# Reshaping a Minibinder Against an Archaeal Helix Bundle

The target is a four helix bundle protein from Archaea, and the sequence here may be just one domain of it. The binding site is a mostly helical surface that mixes hydrophobic, polar and charged side chains.

Target sequence: MGEVDFTGLQAYEEVSPAVVKGLKLLRDLDDYDTYWDFILKGLRRDLAESLPLLADGYNRYHYDEKAEAYKKVRSKLSRCQSCFLILKDIGVLTNEDVDSICRSLEGGIGRLNGLISRMEDDE

The starting design is a 69-residue minibinder that lays two helices across this site.

Starting sequence: RRLEGKSRDEAKDVAEDFYDDLMDVVAEVDELLDEDGDDAAAALPATEALVEQLRDIFVELLREYAEMQ

Predicted structure:
């Protein structure tokens, strides 16, 4: 319990700045009637929903419920990474900003993978 | 060339459908991470490579769509 709680807090602290930075970058985009505007709907939703869901998983008591929440967060972050890479490759966002966000998301995904594995091993 | 002969609305539909398919494969990676067994472990690298390949194709599709604007 203490190790899982501490690692869950680390996951939140690693993911939160990337989500906030990502949402701010997307807020500042002039995406009206652009050829890529349809990409942003899912990306904004996944970013905005990831932190409340991560906090929910952290606050759950039962390991199976924690694991389910963390898997959903991981799925959202994986989609976000893919979308950020697309936006980088088409030049909508800078390499620097995307690389920074994606590094933090990858770190968070790695922590979530470890948490999910430990929870499933402990049954 | 994937968009040759299509209207702008049709081209956007093609791009959106491809994007949805790409996100489905991203979700499959997550599902494989959670499956036990040798079959899932063997499929994971190939599925991750498929995500990267589909993303590259999607970027080229978007560039083609951008030329229609």
């Amino acid at each position: 319990m203490g190790e899982v709680d501490f690692t869950g807090l680390q996951a939140y602290e690693e993911v939160s700045p990337a989500v906030v930075k990502g949402l701010k970058l997307l807020r500042d985009l002039d995406d009206y009637d652009t050829y890529w505007d349809f990409i942003l709907k899912g990306l904004r939703r996944d970013l905005a929903e990831s932190l409340p869901l991560l906090a929910d998983g952290y606050n759950r008591y039962h390991y199976d419920e924690k694991a389910e929440a963390y898997k959903k967060v991981r799925s959202k972050l994986s989609r976000c990474q893919s979308c950020f890479l697309i936006l980088k490759d088409i030049g909508v966002l800078t390499n620097e900003d995307v690389d920074s966000i994606c590094r933090s998301l990858e770190g968070g995904i790695g922590r979530l993978n470890g948490l999910i594995s430990r929870m499933e091993d402990d049954e | 060339r994937r968009l040759e002969g299509k209207s702008r609305d049709e081209a956007k539909d093609v791009a959106e459908d491809f994007y949805d398919d790409l996100m489905d494969v991203v979700a499959e990676v997550d599902e494989l991470l959670d499956e036990d067994g040798d079959d899932a472990a063997a499929a994971l690298p190939a599925t991750e490579a498929l995500v990267e390949q589909l993303r590259d194709i999607f970027v080229e599709l978007l560039r083609e769509y951008a030329e229609m604007q």

All structures and binding effects here are computed predictions, and none is a laboratory measurement. Each mutant is built on the baseline, the best design up to that point, and compared with it. Changes always refer to binder residues.

## 1. A15→M/L62→M/A66→F

Problem: On the binder's first helix, A15 grazes target F38. On its second, L62 rests against target Y35, F38 and I90, and A66 against Y35. Do these changes reduce predicted affinity?

Solution: Yes, it seems to fall sharply, so the baseline stays. M15 meets target F38 and F66 keeps Y35, while M62 trades F38 for W36 and I39. Binder K12 loses both its salt bridge to target D37 and its contact with F38. The added bulk may disturb the fit here.

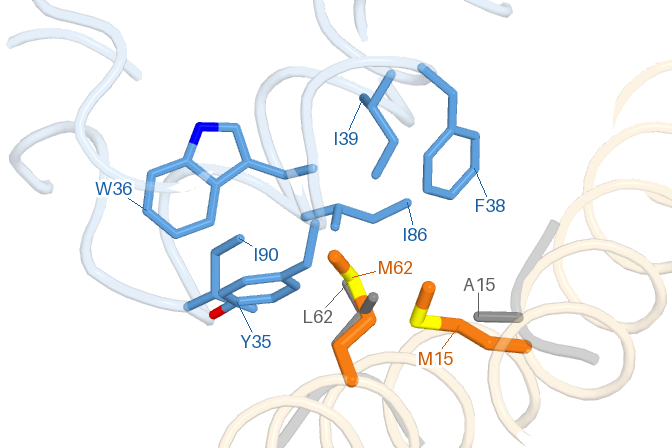
L62→M and A15→M near target Y35, W36, F38 and I90, with old side chains gray, new ones orange and target residues blue. Only one of the repeated predictions is pictured each time, with dashes for its possible hydrogen bonds; the text goes by what most predictions agree on, which may be fewer bonds.

## 2. Y19→V/V59→I

Problem: Binder Y19, on helix 1, contacts target F38, I39 and C83. V59, on helix 2, contacts target I86, D89 and I90. Does this pair improve modelled binding?

Solution: No, predicted binding is far worse, with no reliable placement on the target. Valine probably cannot fill the ring's space, though the larger I59 may contribute.

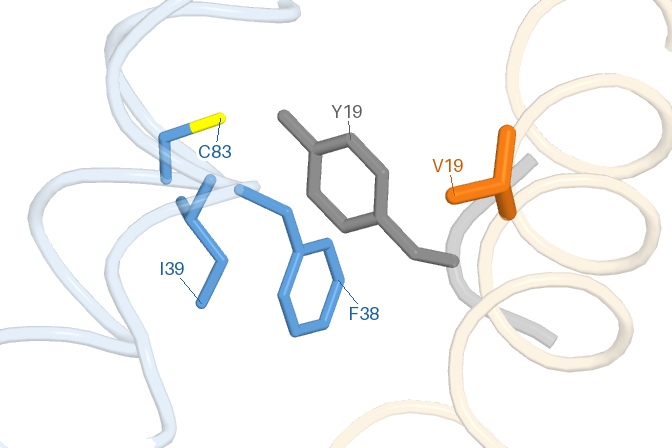
Y19→V, overlaid on the baseline's pose, beside target F38, I39 and C83.

## 3. M23→D/L33→K/R63→N/A66→Y

Problem: Binder M23 and L33 lean on target R79 and R74. R63 hydrogen-bonds to the backbone of target D89, and A66 touches target Y35. Are these changes predicted to help or harm?

Solution: They harm the prediction badly, leaving the pose uncertain. Aspartate may be too short and polar to replace methionine along the target arginine, but any of the four could be responsible.

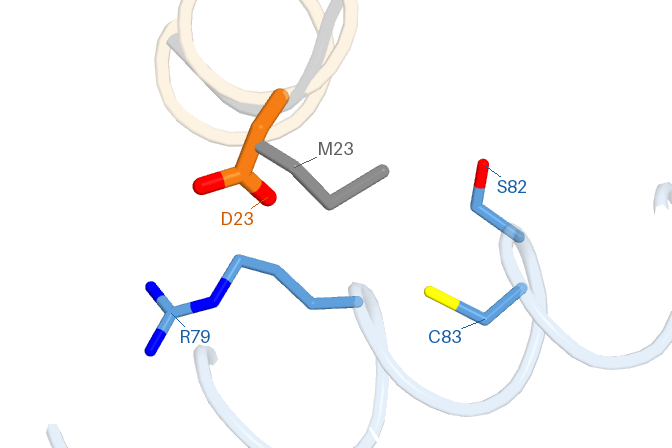
M23→D near target R79, S82 and C83.

## 4. Y19→F/F58→I

Problem: Binder Y19 contacts target F38, I39 and C83, while F58 contacts target F38, I39 and I86. How does this mutant compare with the baseline?

Solution: It probably outperforms it, and both changes carry forward. F19 keeps the tyrosine's partners and adds target I86, while I58 touches only I86. Binder E16 also moves near the like-charged target D37. Dropping a hydroxyl and trimming the neighboring ring may let F19 settle into this hydrophobic patch, though neither change is tested alone.

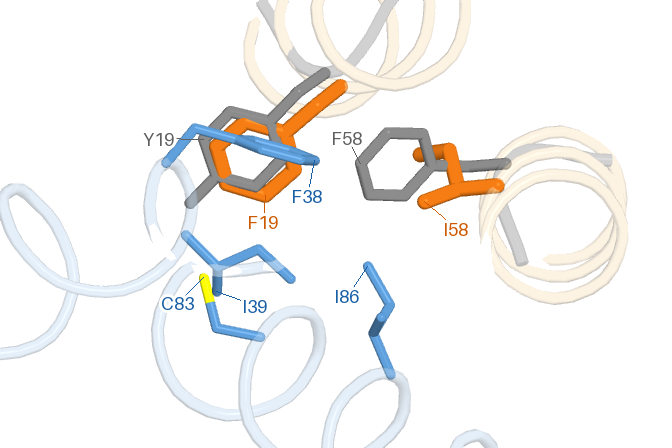
Y19→F and F58→I beside target F38, I39, C83 and I86.

## 5. E16→W/L22→Q

Problem: Binder E16 touches target F38 near D37, and L22 brushes target S82 and I86. Does changing them lower computed affinity?

Solution: Yes, it appears to drop steeply, and no dependable pose emerges. Removing the charge repulsion is not enough: tryptophan may crowd the site, or glutamine may weaken the binder's own hydrophobic packing.

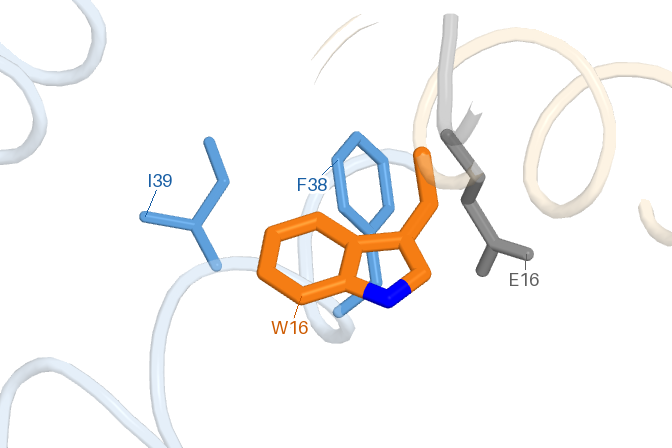
E16→W, overlaid on the baseline's pose, near target F38 and I39.

## 6. A15→D/L33→A/D34→E

Problem: Binder A15 grazes target F38, L33 now has no consistent partner, and D34 forms salt bridges with target K71 and R74. Is this mutant expected to bind better?

Solution: No, it is expected to bind much worse, and its position is unresolved. D15 would put a charge beside an aromatic ring, and the longer E34 might misalign the salt bridges.

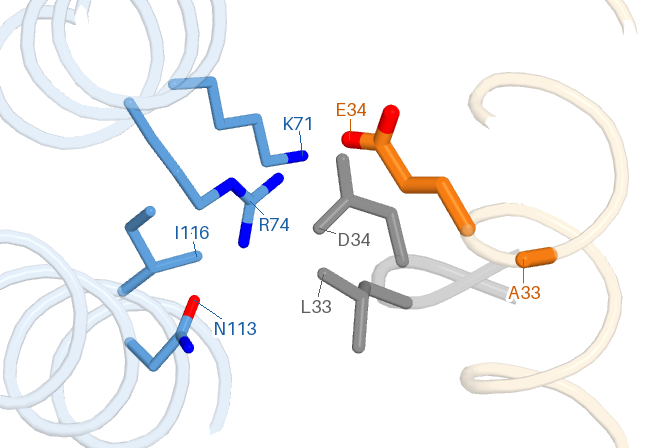
D34→E and L33→A, overlaid on the baseline's pose, near target K71, R74 and N113.

## 7. K12→E/D30→E/V51→A/L62→M

Problem: Binder K12 pairs with target D37 and touches Y35 and F38. D30 hydrogen-bonds to target S75, V51 skims target S82, and L62 meets target Y35, F38 and I90. Do the changes help or harm modelled binding?

Solution: They harm it greatly, with no convincing predicted complex. E12 could turn attraction to target D37 into repulsion, and L62→M appears in a second losing mutant.

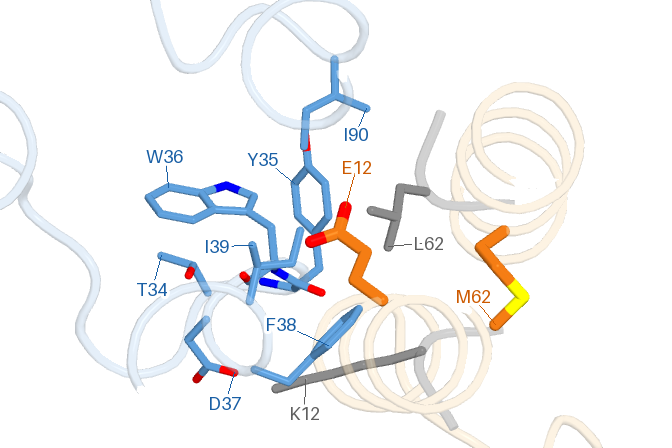
L62→M and K12→E, overlaid on the baseline's pose, near target Y35, D37, F38 and I90.

## 8. V59→K/L62→Y

Problem: Binder V59 lies against target I86, D89 and I90, and L62 shares I90 while reaching Y35 and F38. How does this pair measure up?

Solution: It probably falls far below the baseline, and its pose is unreliable. Lysine might seem a partner for target D89, but it would also put charge against two isoleucines. Tyrosine may be too bulky next to it.

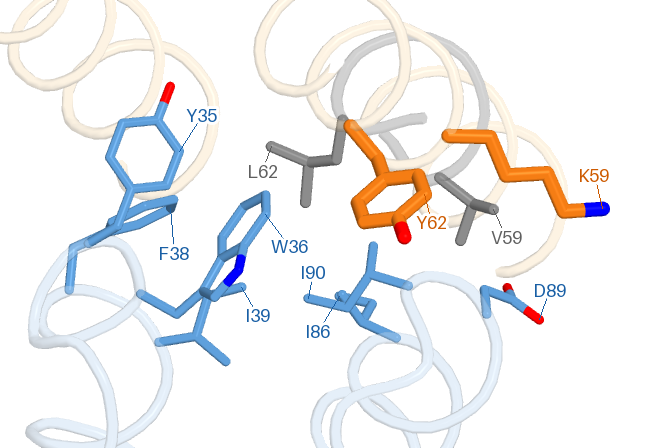
L62→Y and V59→K near target Y35, F38, I86, D89 and I90.

## 9. E16→R/R55→K/I58→A

Problem: Binder E16 sits by target D37 and F38. R55 runs along target L85 and I86, and I58 also touches I86. Do these changes weaken predicted affinity?

Solution: Yes, it seems much weaker, with no settled binding position. Any attraction between R16 and target D37 may be outweighed by shortening two side chains that cover target I86.

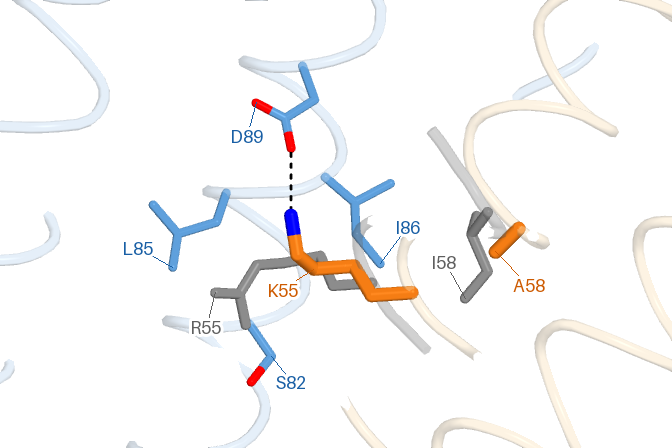
R55→K and I58→A near target S82, L85, I86 and D89.

## 10. E16→I/F19→M/V26→L/L62→E

Problem: Binder E16, F19 and L62 all contact target F38, with F19 and L62 covering the surrounding hydrophobic patch. V26 meets target S78 and R79. Does predicted binding improve?

Solution: No, it is far worse, and the mutant cannot be placed with confidence. Burying the charge of E62 and losing the ring at 19 are both plausible causes.

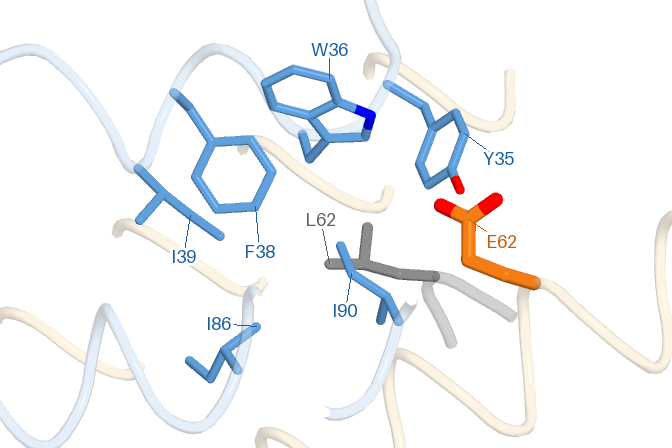
L62→E, overlaid on the baseline's pose, among target Y35, F38, I86 and I90.

## 11. L33→Q/A41→E/D56→Q

Problem: Binder L33, on helix 1, and A41 and D56, on helix 2, have no lasting target contacts in the baseline. Should changing them help or harm binding?

Solution: The prediction is that they help, and all three join the baseline. Q33 lightly touches target R74 and N113, while E41 and Q56 remain without partners. The contacts do not explain the gain. Q56 does remove a charge that lay near target D89 in the starting design, which might matter.

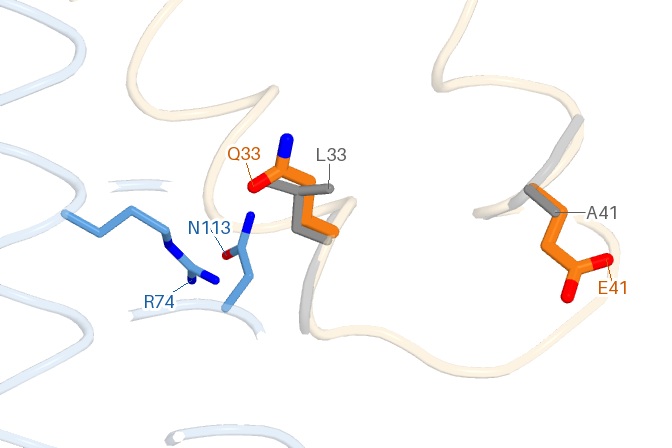
L33→Q and A41→E, with target R74 and N113.

## 12. K12→I/F19→H/L62→F/Q69→L

Problem: Binder K12 pairs with target D37. F19 contacts target F38, I39, C83 and I86, and L62 contacts target Y35, F38 and I90. The terminal Q69 has no regular partner. How does this mutant compare?

Solution: It probably underperforms the baseline. I12 exchanges the salt bridge for target Y35 and F38, and L69 gains nothing. H19 loses target C83 and I86, while F62 leaves Y35 and F38 for W36. Binder D34 also loses target K71, and A66 loses target Y35. Poorer coverage of the hydrophobic patch is a likely cause.

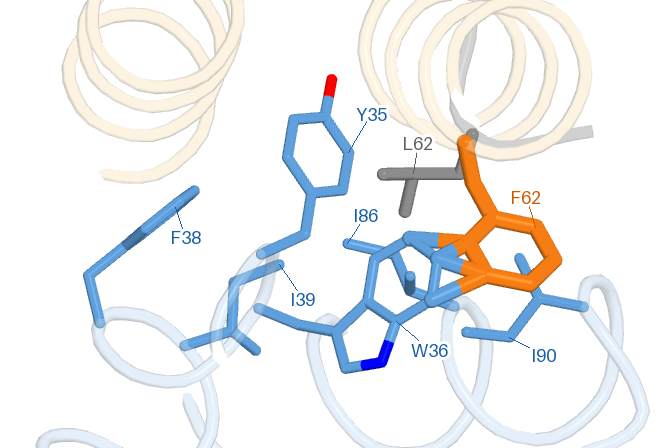
L62→F near target Y35, W36, F38 and I90.

## 13. K12→M/F18→A/D30→S/R63→K

Problem: Binder K12 pairs with target D37, and F18 has no stable target contact. D30 touches target S75 and hydrogen-bonds to S78, while R63 bonds to the backbone of target D89. Do these changes reduce modelled affinity?

Solution: No, it seems to increase, and all four carry forward. M12 nestles against target Y35 and F38, while K63 keeps the backbone bond and adds target I90. A18 has no partner, S30 only skims target R74 and S75, and binder D34 loses its salt bridge to target K71. Added hydrophobic contact may outweigh the lost polar bonds, although I12 reached the same rings in a losing mutant.

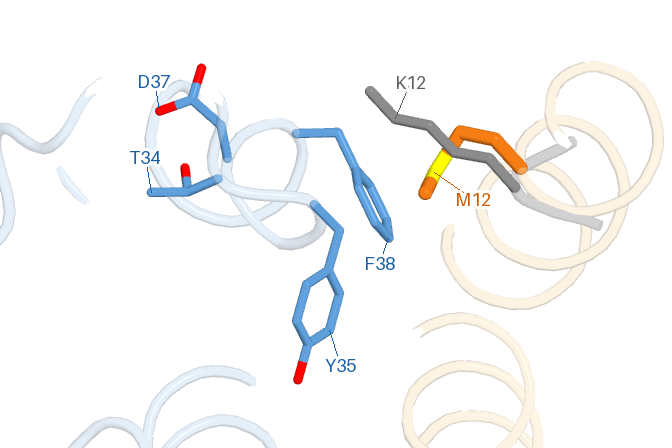
K12→M beside target Y35, D37 and F38.

## 14. E28→L/E31→A/A42→R

Problem: Binder E28 and E31, on helix 1, and A42, on helix 2, make no sustained contact with the target. Does changing them strengthen predicted binding?

Solution: No, it is predicted to bind worse. The new residues also lack partners, and binder D34 even regains its salt bridge to target K71, so contacts do not account for the loss. Making the binder less negative could matter near the target's basic residues.

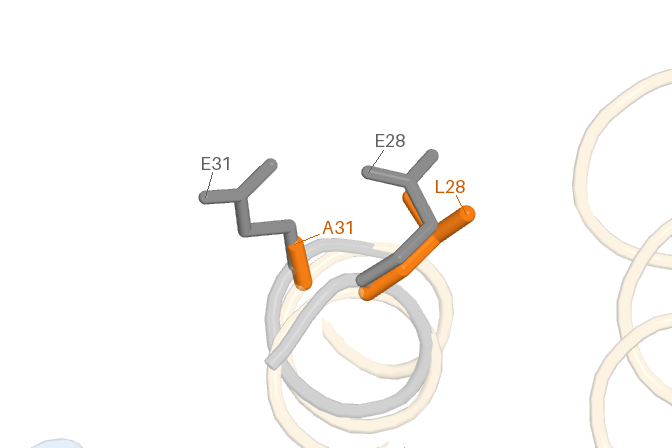
E28→L and E31→A, with no target residue close enough to draw.

## 15. L22→Y/M23→D/V26→L/K63→E

Problem: Binder L22 brushes target S82 and I86, M23 leans on target R79, and V26 meets target S78 and R79. K63 holds target D89's backbone and I90. Is the predicted effect helpful or harmful?

Solution: It is very harmful. Y22 sits more fully against target S82 and I86, and L26 shifts from S78 to S82. D23 only grazes target R79, forming no salt bridge, and E63 loses both the hydrogen bond and I90. The two acids are likely culprits, especially E63 beside the like-charged target D89.

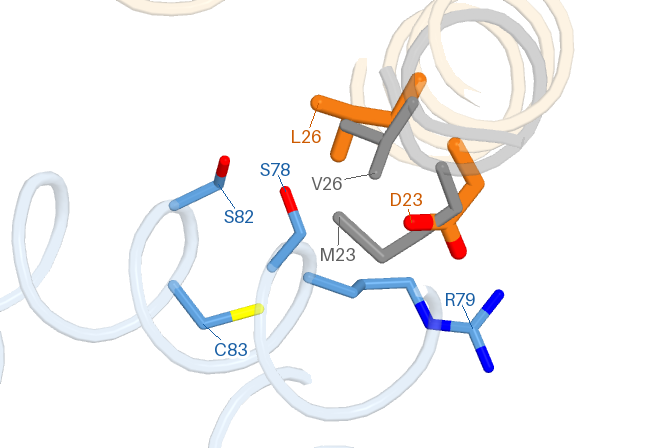
V26→L and M23→D near target S78, R79, S82 and C83.

## 16. Q33→W/R55→T/L62→Y

Problem: Binder Q33 skims target R74, R55 spans target S82, L85 and I86, and L62 contacts target Y35, F38 and I90. How does this mutant fare?

Solution: It probably trails the baseline. W33 lies against target R74 and I109, but T55 retains only a glancing touch on I86. Y62 leaves target Y35 and F38 for W36, which binder M12 and A15 now also reach. Binder S30 gains a backbone hydrogen bond with target R74, but D34 loses target K71 and V59 loses target I86 and I90. The new contacts apparently cannot make up for uncovering the central patch.

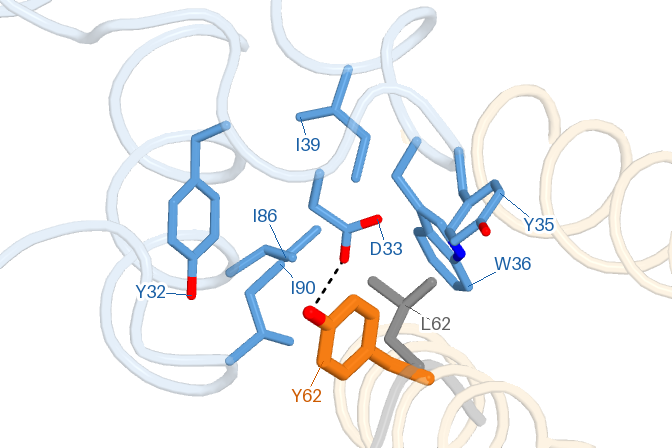
L62→Y near target Y35, W36, I86 and I90.

## What this target wants

The best design is mutant 13, which carries K12→M/F18→A/Y19→F/D30→S/L33→Q/A41→E/D56→Q/F58→I/R63→K. It is predicted to bind far better than the starting design, with a confidently modelled interface.

Final sequence: RRLEGKSRDEAMDVAEDAFDDLMDVVAEVSELQDEDGDDAEAALPATEALVEQLRQIIVELLKEYAEMQ

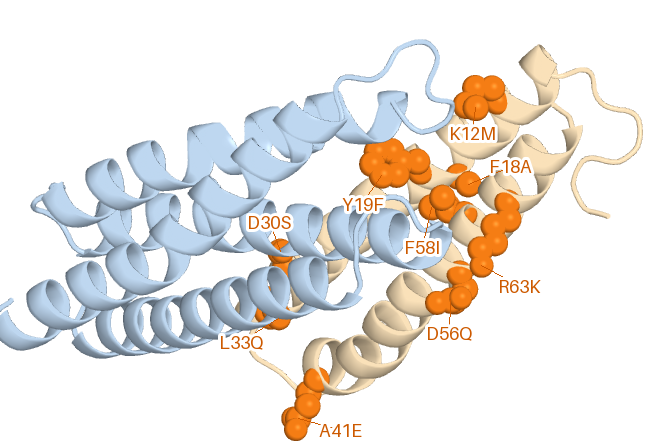
The final complex, with the target pale blue, the binder pale orange and side chains that differ from the start as orange spheres.

The predictions favor close hydrophobic coverage of target Y35, F38, I39, C83, I86 and I90. On the binder, that means phenylalanine at 19, compact branched side chains at 58 and 59, and leucine at 62. M12, Y65 and A66 surround target Y35, and E16 borders target F38.

Around this patch, the predictions favor long side chains at binder 23 and 55, lying along target R79 and L85/I86, with a small V26 against target S78 and R79. Binder D34 supplies a salt bridge to target R74, and a basic residue at 63 hydrogen-bonds to the backbone of target D89.

They disfavor acids at binder 12, 15, 23, 62 and 63, and smaller or more polar replacements for F19. Every mutant that replaces L62 or E16 also fares worse. Because changes always come in groups, these are patterns across mutants, and no single change has a demonstrated effect of its own.